# Designing a minibinder around an exposed tryptophan on a bacterial ferredoxin

A tryptophan sits on a strand of this target, offering a broad aromatic face amid glutamates and an aspartate. The target is the ferredoxin subunit of the bacterial bifunctional 3-phenylpropionate/cinnamic acid dioxygenase, and the binder is a helical protein of 93 residues. Every structure and binding outcome here is a computer prediction, with nothing measured at the bench.

Target sequence: MSYRVGPADQLPEGEALLVEAKDSGAIEDIAVFHAEDGNFYALQDECTHEVASLSEGWIDGCEVECPLHSSSFDLRTGKVLCMPATKDARTYKVSVVDGNLELDI

Starting binder: GEKLMNKEERREARRVGRDIHREVMAILAETGDRKLKIRASRRLVLAVKELLEKASLPAFVRAIKKLAREVLLEAAKIYGDELKEKHKEFISQ

This is the structural model for those sequences.
């Protein structure tokens, strides 16, 4: 199922937005990131270490750092990169279609 | 701020914001108060997002440091002298 998030140009590089499950129909909230490589990526919004929102995290390159505990994840793969998190984050496919971000859920 | 940040300045501002946020989170971790950390984190993150669109880099840095000091002072009122010493060190930067 494809969910239209909104215009891609309204998410600047280095920023993220939250796609709430109640709006998308997905099983969980999803964070959408505009990484410094120019691409968009999507991960589960909840950090795998503790309740924290990855859409509120810090983008550096193609990585995001959890806002509460400095765990970090690779935006391309969801792989956990440093402690305290030890589990990978779930990824979602995001693409730009006619200038809009679309999530594959 | 009189001039909005360019792309490179925005990247620098985000790194500064991240570094300040990390330091505040590390200090607040000593309290053991998870709700306090969450509230503080959200205040800092929201301020960063707003200022990236509205401020120059110097104004951004000043505003985020000011907010961080306020957050730490609020925590020190609750958790006593040890946190006050860390707040003082942060302010003196």
């Amino acid at each position: 199922m494809s969910y239209r998030v909104g215009p891609a140009d309204q998410l600047p590089e280095g920023e993220a937005l939250l796609v709430e499950a109640k709006d998308s129909g997905a099983i969980e909230d999803i964070a959408v990131f505009h990484a410094e490589d120019g691409n968009f990526y999507a991960l589960q919004d909840e950090c795998t270490h503790e309740v924290a929102s990855l859409s509120e995290g810090w983008i550096d390159g193609c990585e995001v750092e959890c806002p509460l505990h400095s765990s970090s994840f690779d935006l391309r793969t969801g792989k956990v990169l440093c402690m305290p998190a030890t589990k990978d984050a779930r990824t979602y496919k995001v693409s730009v279609v006619d200038g809009n971000l679309e999530l594959d859920i | 701020g009189e001039k909005l940040m360019n792309k490179e300045e925005r990247r620098e501002a985000r790194r500064v914001g991240r570094d300040i946020h990390r330091e505040v989170m590390a200090i607040l971790a000593e309290t053991g108060d998870r709700k306090l950390k969450i509230r503080a984190s959200r205040r800092l993150v929201l301020a960063v997002k707003e200022l990236l669109e509205k401020a120059s880099l110097p104004a951004f840095v000043r505003a985020i440091k000011k907010l961080a000091r306020e957050v730490l002072l609020e925590a020190a009122k609750i958790y006593g002298d040890e946190l006050k010493e860390k707040h003082k060190e942060f302010i003196s930067q």

That tryptophan is the target's Trp58. The binder's first helix lies over it and reaches toward the target's Glu13, Glu15, Glu36, Asp60 and Glu65, while the second helix meets Trp58, Glu56 and Leu68. Each trial changes the working design, meaning the best so far, and is compared with it.

## Trial 1: histidine 21 to lysine

Against the target, histidine 21 to lysine makes for a worse predicted binder. His21, on the first helix, rests on the target's Trp58 and Pro67 and hydrogen bonds to the Pro67 backbone. With lysine, the model cannot place the binder reliably. A long, flexible cation probably suits this spot less than a compact ring does, so His21 stays.

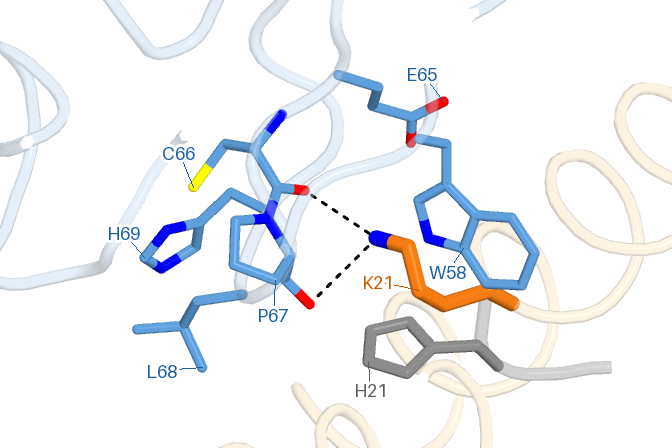
Histidine 21 to lysine near the target's Trp58, Pro67 and Leu68, with the old side chain gray, the new one orange and target residues blue. Dashes in these pictures mark polar contacts in a single prediction; the text counts only contacts that most of the models share.

## Trial 2: arginine 18 to isoleucine

Per the model, arginine 18 to isoleucine probably impairs recognition of the target. Arg18, on the first helix, lies against the target's Trp58 and Glu65 and forms a salt bridge with Asp60. The variant has no dependable docked position and is dropped. Isoleucine offers hydrophobic surface, but apparently cannot make up for arginine's reach and charge.

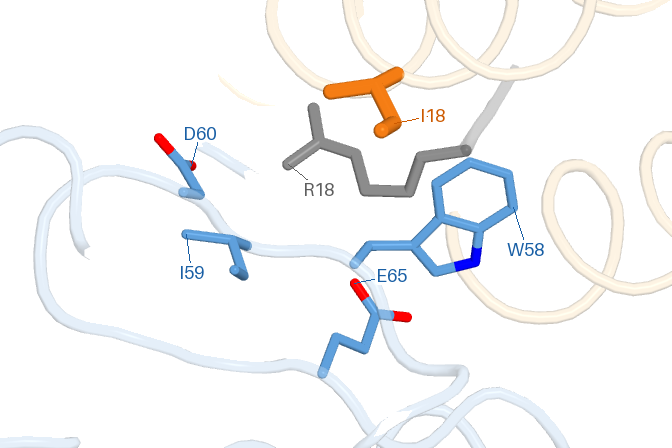
Arginine 18 to isoleucine beside the target's Trp58, Asp60 and Glu65.

## Trial 3: arginine 15 to serine

Engineered into the working design, arginine 15 to serine roughly preserves predicted binding. Serine gives up this first-helix position's salt bridges to the target's Glu36 and Asp60. The binder's Arg11 switches its salt bridge from Glu13 to Glu36, Arg14 loses its hold on Glu13 and Gly14, and Lys37 gains a hydrogen bond to the Leu68 backbone. The reshuffling seems to even out, and Arg15 is retained.

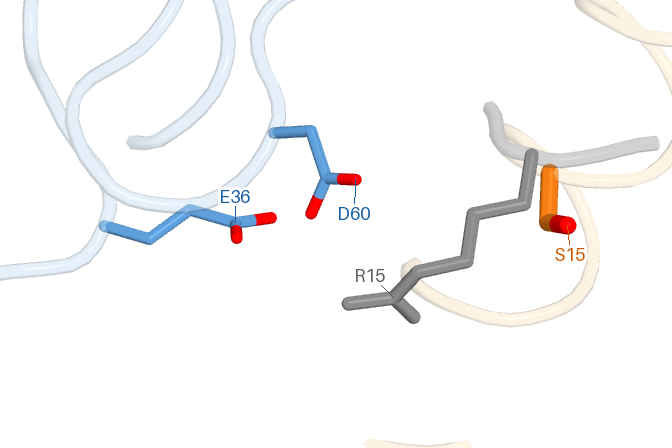
Arginine 15 to serine near the target's Glu36 and Asp60.

## Trial 4: arginine 11 to lysine, methionine 25 to tyrosine

What arginine 11 to lysine with methionine 25 to tyrosine does, basically, is reduce predicted binding. On the first helix, Arg11 pairs with the target's Glu13 and leans on Glu36, while Met25 has no stable contact. The model finds no convincing complex, and neither replacement is kept. Lysine may be a poor stand-in for arginine's broad charged group, or tyrosine may crowd the interface.

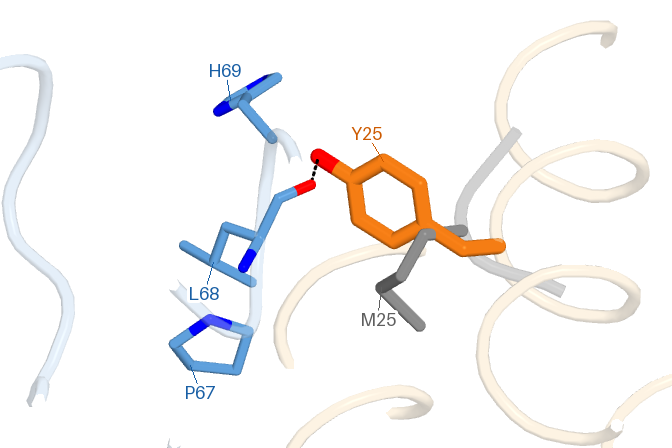
Methionine 25 to tyrosine near the target's Pro67, Leu68 and His69.

## Trial 5: lysine 37 to proline

Lysine 37 to proline makes for an essentially unchanged binder in the prediction. Lys37, on the second helix, only grazes the target's Leu68 and His69, and proline still grazes Leu68. There seems to be little interaction to lose at this point. With no gain, Lys37 stays.

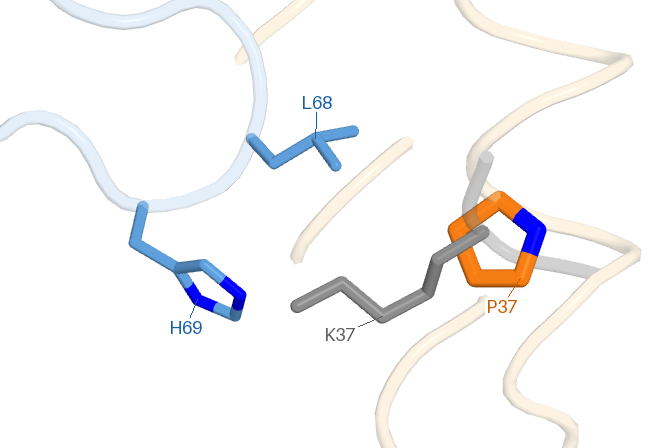
Lysine 37 to proline beside the target's Leu68 and His69.

## Trial 6: glutamate 2 to glycine, glutamate 53 to arginine

Per the model, glutamate 2 to glycine with glutamate 53 to arginine probably enhances recognition. On the second helix, Glu53 puts a negative charge close to the target's Glu15, and arginine turns that repulsion into a salt bridge. Loop position 2 makes no steady contact either way. The charge reversal is the likelier explanation, though it is not tested alone. Both replacements enter the working design.

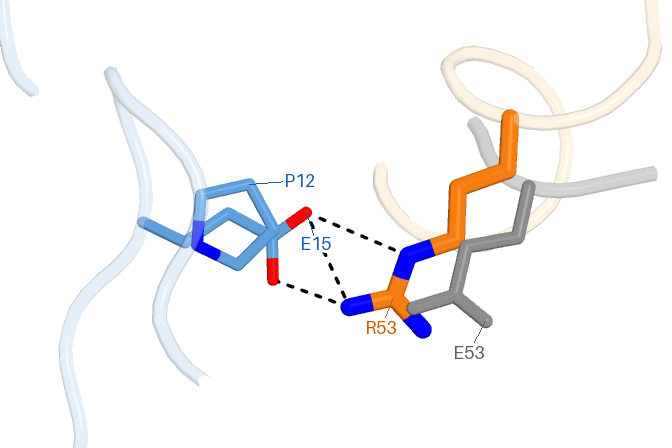
Glutamate 53 to arginine near the target's Pro12 and Glu15.

## Trial 7: arginine 11 to methionine, arginine 53 to isoleucine

Introduced together, arginine 11 to methionine and arginine 53 to isoleucine loosen predicted binding. The binder's Arg11 pairs with the target's Glu13 and both packs against Glu36 and hydrogen bonds to its backbone, while Arg53 pairs with Glu15. The variant cannot be docked with confidence. Hydrophobic side chains presumably leave those carboxylates without partners, though either loss could dominate. Both arginines remain.

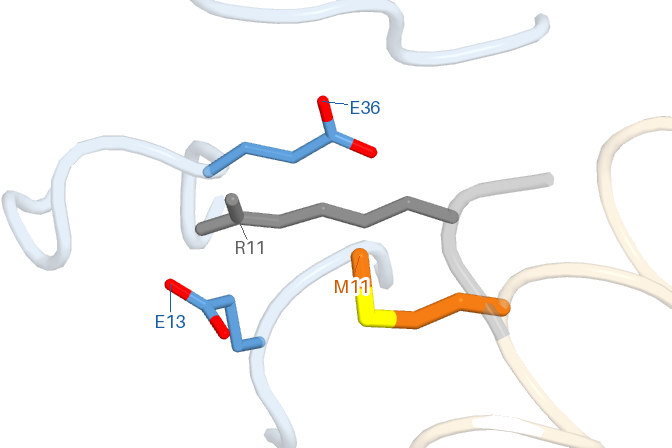
Arginine 11 to methionine between the target's Glu13 and Glu36.

## Trial 8: lysine 7 to leucine, lysine 49 to proline

What lysine 7 to leucine with lysine 49 to proline does is boost predicted binding by a large margin. On the first helix, Lys7 has a salt bridge to the target's Glu13, which leucine merely brushes. On the second, Lys49 hardly reaches the target's Ser55, whereas proline packs against Glu15. Proline might also reshape the helix, but the contacts alone do not explain so large a gain. Both replacements are carried forward, with the credit unassigned.

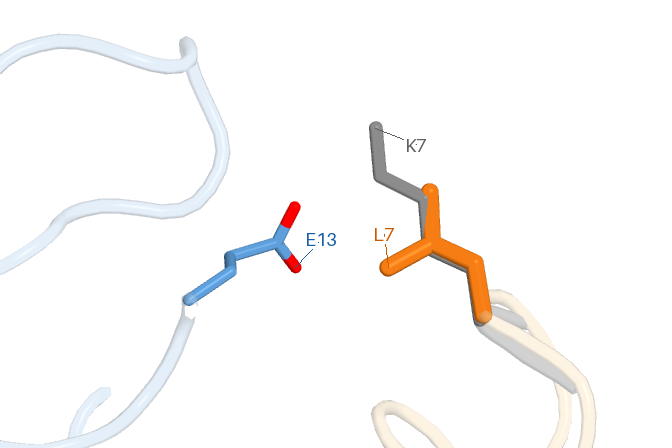
Lysine 7 to leucine next to the target's Glu13.

## Trial 9: valine 45 to arginine

Against the target, valine 45 to arginine makes for a worse predicted binder. Val45, on the second helix, packs against the target's Glu56. Arginine keeps that contact and adds a salt bridge and a backbone hydrogen bond, but the binder's Arg53 loses its bridge to Glu15. The larger side chain may shift the helix, so that a local gain costs more elsewhere. Val45 stays.

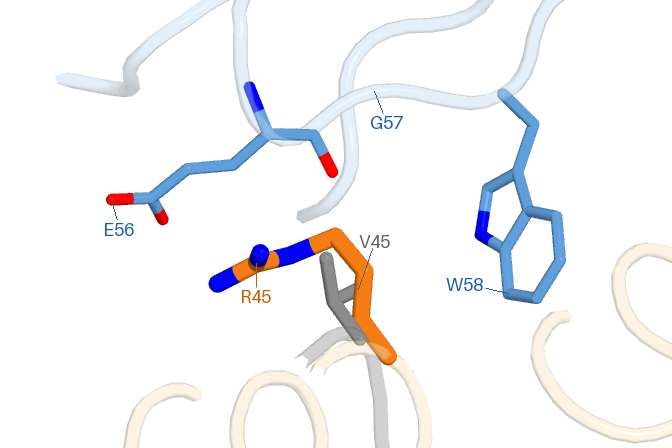
Valine 45 to arginine beside the target's Glu56, Gly57 and Trp58.

## Trial 10: arginine 34 to tyrosine

Per the model, arginine 34 to tyrosine probably improves recognition. Arg34, on the second helix, forms a salt bridge with the target's Glu50 and a hydrogen bond to the Val51 backbone. Tyrosine keeps a hydrogen bond to that backbone and lays its ring against Glu50, Leu68 and His69. Broad packing across these loops appears to be worth more than the charge pair. Tyr34 joins the working design.

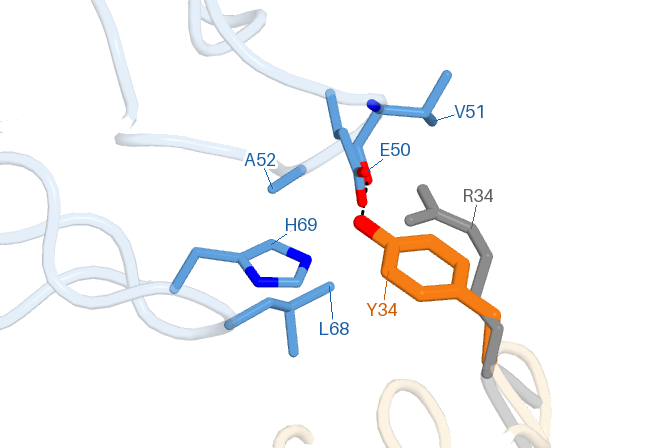
Arginine 34 to tyrosine among the target's Glu50, Val51, Leu68 and His69.

## Trial 11: histidine 21 to serine, alanine 26 to serine

Engineered into the working design, histidine 21 to serine and alanine 26 to serine weaken predicted binding. Ser21 packs on and hydrogen bonds to the target's Trp58, as His21 now does, but loses the packing and backbone hydrogen bond at Pro67. Position 26 stays out of contact. The binder's Met25 and Val45 pick up contacts with Leu68 and Trp58 respectively, apparently too little to compensate. Serine is probably too short to reach Pro67, and the pair is dropped.

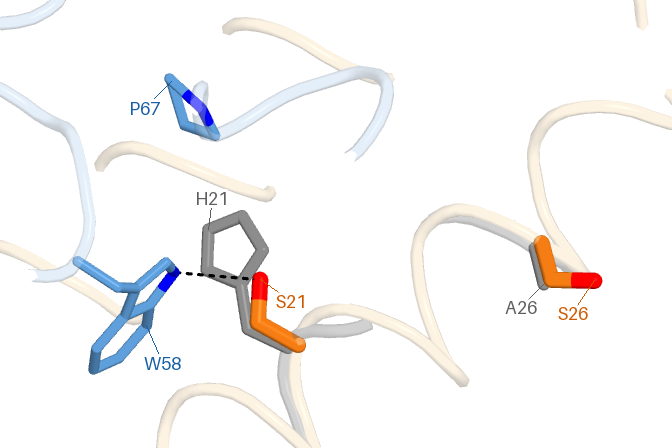
Histidine 21 to serine and alanine 26 to serine, with the target's Trp58 and Pro67.

## Trial 12: tyrosine 34 to glutamine, arginine 53 to lysine

The basic effect of tyrosine 34 to glutamine with arginine 53 to lysine is to reduce predicted binding. Glutamine only skims the target's Glu50, Val51, Leu68 and His69, where tyrosine packs and hydrogen bonds. Lysine, despite its charge, fails to hold Arg53's salt bridge to the target's Glu15. Either loss could account for the decline, and neither replacement is adopted.

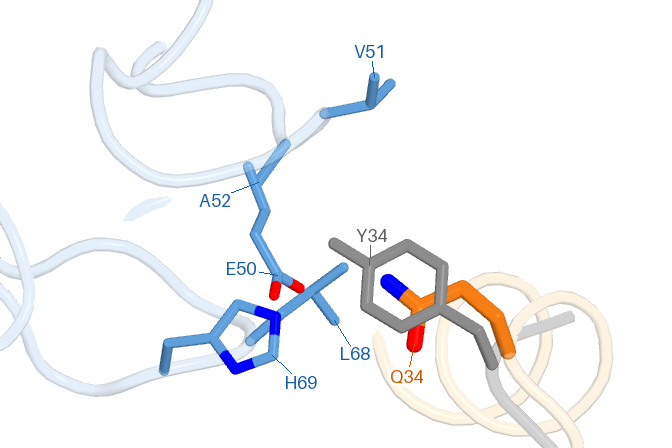
Tyrosine 34 to glutamine facing the target's Glu50, Val51, Leu68 and His69.

## Trial 13: glycine 17 to phenylalanine

Glycine 17 to phenylalanine makes for a far worse predicted binder. Gly17, on the first helix, lightly touches the target's Trp58, and with phenylalanine no credible complex emerges. The likely reason is space: glycine lets the helix pass close to the tryptophan, and a bulky ring would push them apart. Gly17 stays.

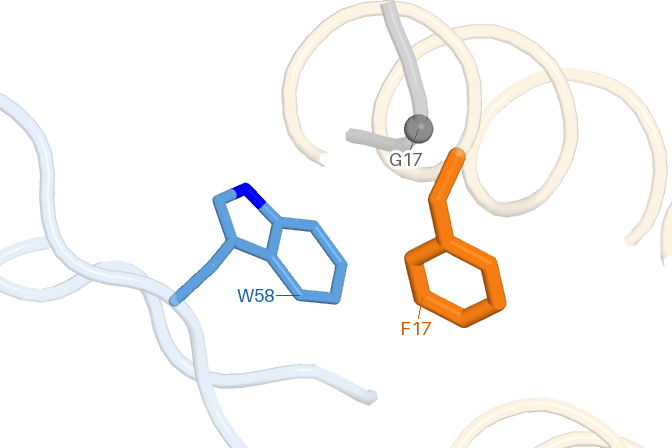
Glycine 17 to phenylalanine next to the target's Trp58.

## Trial 14: arginine 11 to glutamate, tyrosine 34 to phenylalanine

Per the model, arginine 11 to glutamate with tyrosine 34 to phenylalanine probably impairs recognition severely. Arg11 by now bridges the target's Glu13 and Glu36, so glutamate would put an acid between acids. Phenylalanine lacks the hydroxyl that presumably links Tyr34 to the target's Val51 backbone. The variant's placement is unreliable, and it is discarded. Repulsion is a plausible cause, but the hydroxyl's share is unknown.

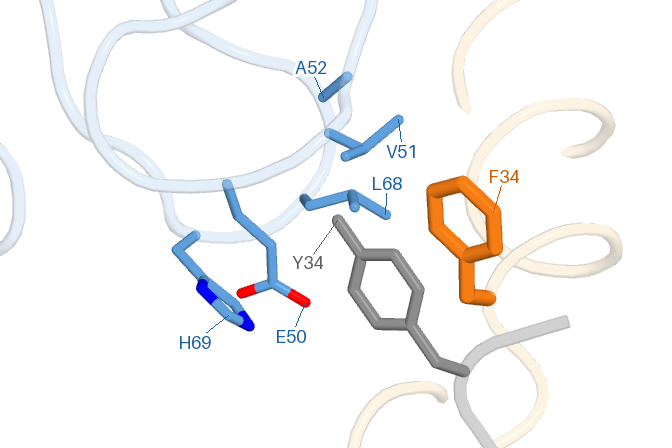
Tyrosine 34 to phenylalanine near the target's Glu50, Val51, Leu68 and His69.

## Trial 15: histidine 21 to asparagine, leucine 67 to isoleucine

Built into the working design, histidine 21 to asparagine and leucine 67 to isoleucine leave predicted binding about the same. Asn21 keeps the packing on the target's Trp58 and the hydrogen bond to the Pro67 backbone, while losing the Trp58 hydrogen bond and Pro67 packing. The binder's Arg22, Met25 and Val45 gain packing on Glu65, Leu68 and Trp58 respectively. The binder's position 67, on the third helix, makes no steady contact. Comparison with serine suggests that reaching the Pro67 backbone matters. The working design is unchanged.

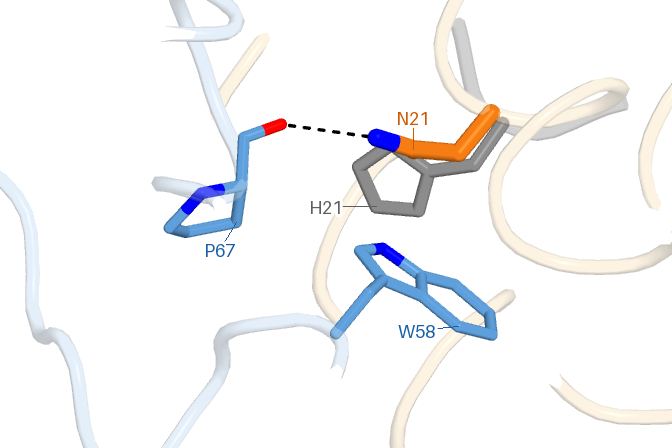
Histidine 21 to asparagine beside the target's Trp58 and Pro67.

## Trial 16: arginine 14 to valine, arginine 15 to leucine

What arginine 14 to valine with arginine 15 to leucine does is sharply reduce predicted binding. The binder's Arg14 bridges the target's Glu13 and Glu36 and rests on Gly14, whereas Arg15 now scarcely meets Asp60. The model settles on no trustworthy arrangement, and both arginines stay. Since serine is tolerated at position 15 in trial 3, losing Arg14 is the stronger suspect.

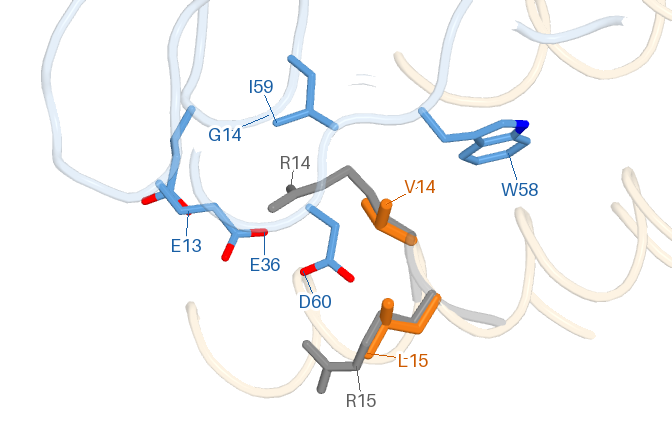
Arginine 14 to valine and arginine 15 to leucine, laid onto the earlier design's pose near the target's Glu13, Gly14, Glu36 and Asp60.

## Trial 17: arginine 14 to glutamine, proline 49 to threonine

Against the target, arginine 14 to glutamine with proline 49 to threonine makes for a much worse predicted binder. Gln14 hydrogen bonds to the target's Gly14 backbone but forms no salt bridges, and Thr49 only brushes Glu15, where proline packs. The binder's Arg11 also lets go of Glu36, while Arg10 gains contacts with Glu13 and Glu15. Leaving Glu36 without those arginines may be the main cost, though proline's loss could contribute. Neither replacement is kept.

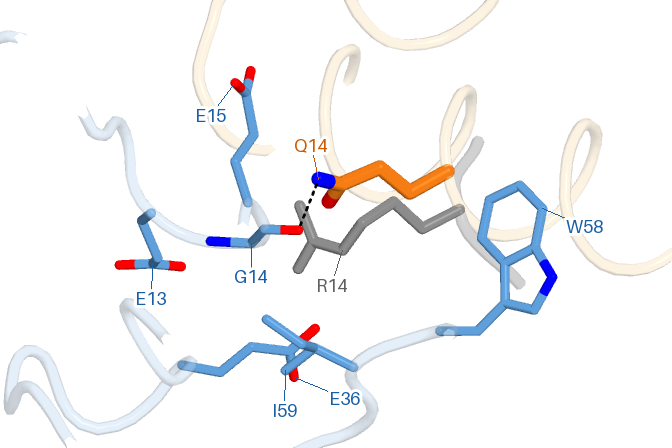
Arginine 14 to glutamine near the target's Glu13, Gly14, Glu15 and Glu36.

## Trial 18: arginine 18 to glutamate

Per the model, arginine 18 to glutamate probably damages recognition badly. In place of Arg18's packing and salt bridge, it would set a negative charge beside the target's Asp60 and Glu65. No well-defined complex results, and Arg18 stays. Together with the isoleucine trial, this suggests a need for a long, positive side chain.

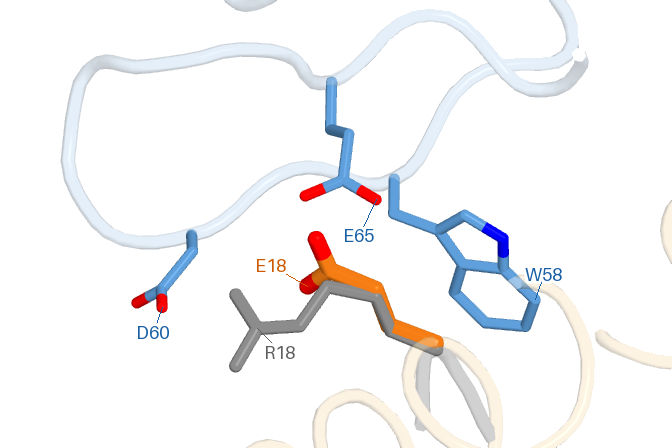
Arginine 18 to glutamate, laid onto the earlier design's pose by the target's Trp58, Asp60 and Glu65.

## Trial 19: leucine 52 to alanine

Engineered into the working design, leucine 52 to alanine greatly loosens predicted binding. Leu52, on the second helix, has only a faint contact with the target's Glu15, and alanine has none that lasts. The binder's Arg11 loses its bridge to Glu36, while Val45 gains packing on Trp58. These changes hardly explain the size of the drop; leucine may help hold the binder's helices in position. Leu52 stays.

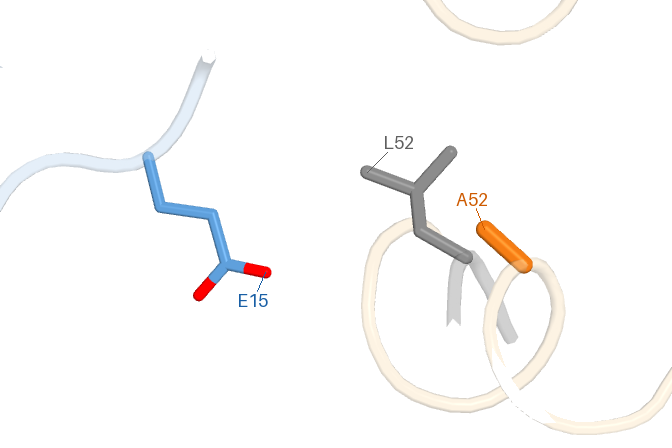
Leucine 52 to alanine near the target's Glu15.

## The resulting design

The best design overall comes from trial 10. It carries glutamate 2 to glycine, lysine 7 to leucine, arginine 34 to tyrosine, lysine 49 to proline and glutamate 53 to arginine. Its interface is modelled with confidence, and it is predicted to bind far better than the starting design.

Final binder: GGKLMNLEERREARRVGRDIHREVMAILAETGDYKLKIRASRRLVLAVPELLRKASLPAFVRAIKKLAREVLLEAAKIYGDELKEKHKEFISQ

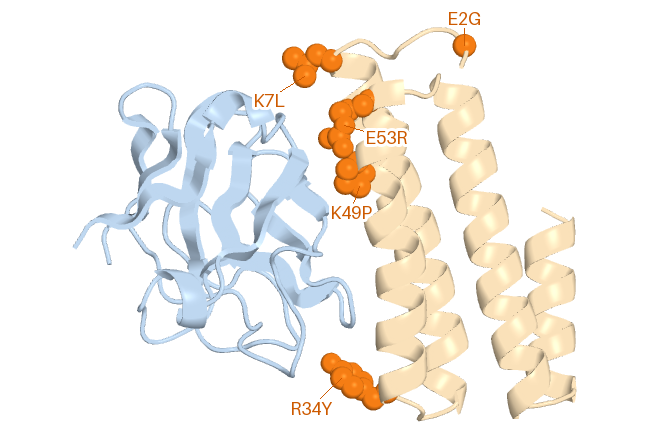
The whole final complex, with the target pale blue, the binder pale orange and side chains that differ from the start shown as orange spheres.

## What this target wants from a binder

The predictions favor well-placed arginines facing the target's acids: binder positions 11 and 14 at Glu13 and Glu36, position 18 at Asp60, and position 53 at Glu15. Only position 18 is tested alone. The binder's Arg22 and Arg42 also pair with Glu65 and Glu56, but are never varied.

Around the target's Trp58, the predictions favor a close fit, with glycine at binder position 17, Val48 packing alongside, and histidine or asparagine at 21 reaching the Pro67 backbone. At the target's Glu50, Leu68 and His69, tyrosine at binder position 34 does better than arginine. Leu7 and Pro49 are favored as a pair, and Leu52 is worth keeping despite its slight contact.

The model disfavors acidic or hydrophobic replacements for the central arginines, bulk at position 17 and lysine at 21. It also cautions against adding positive charge wherever it fits, since arginine at 45 gains a salt bridge and still lowers predicted binding.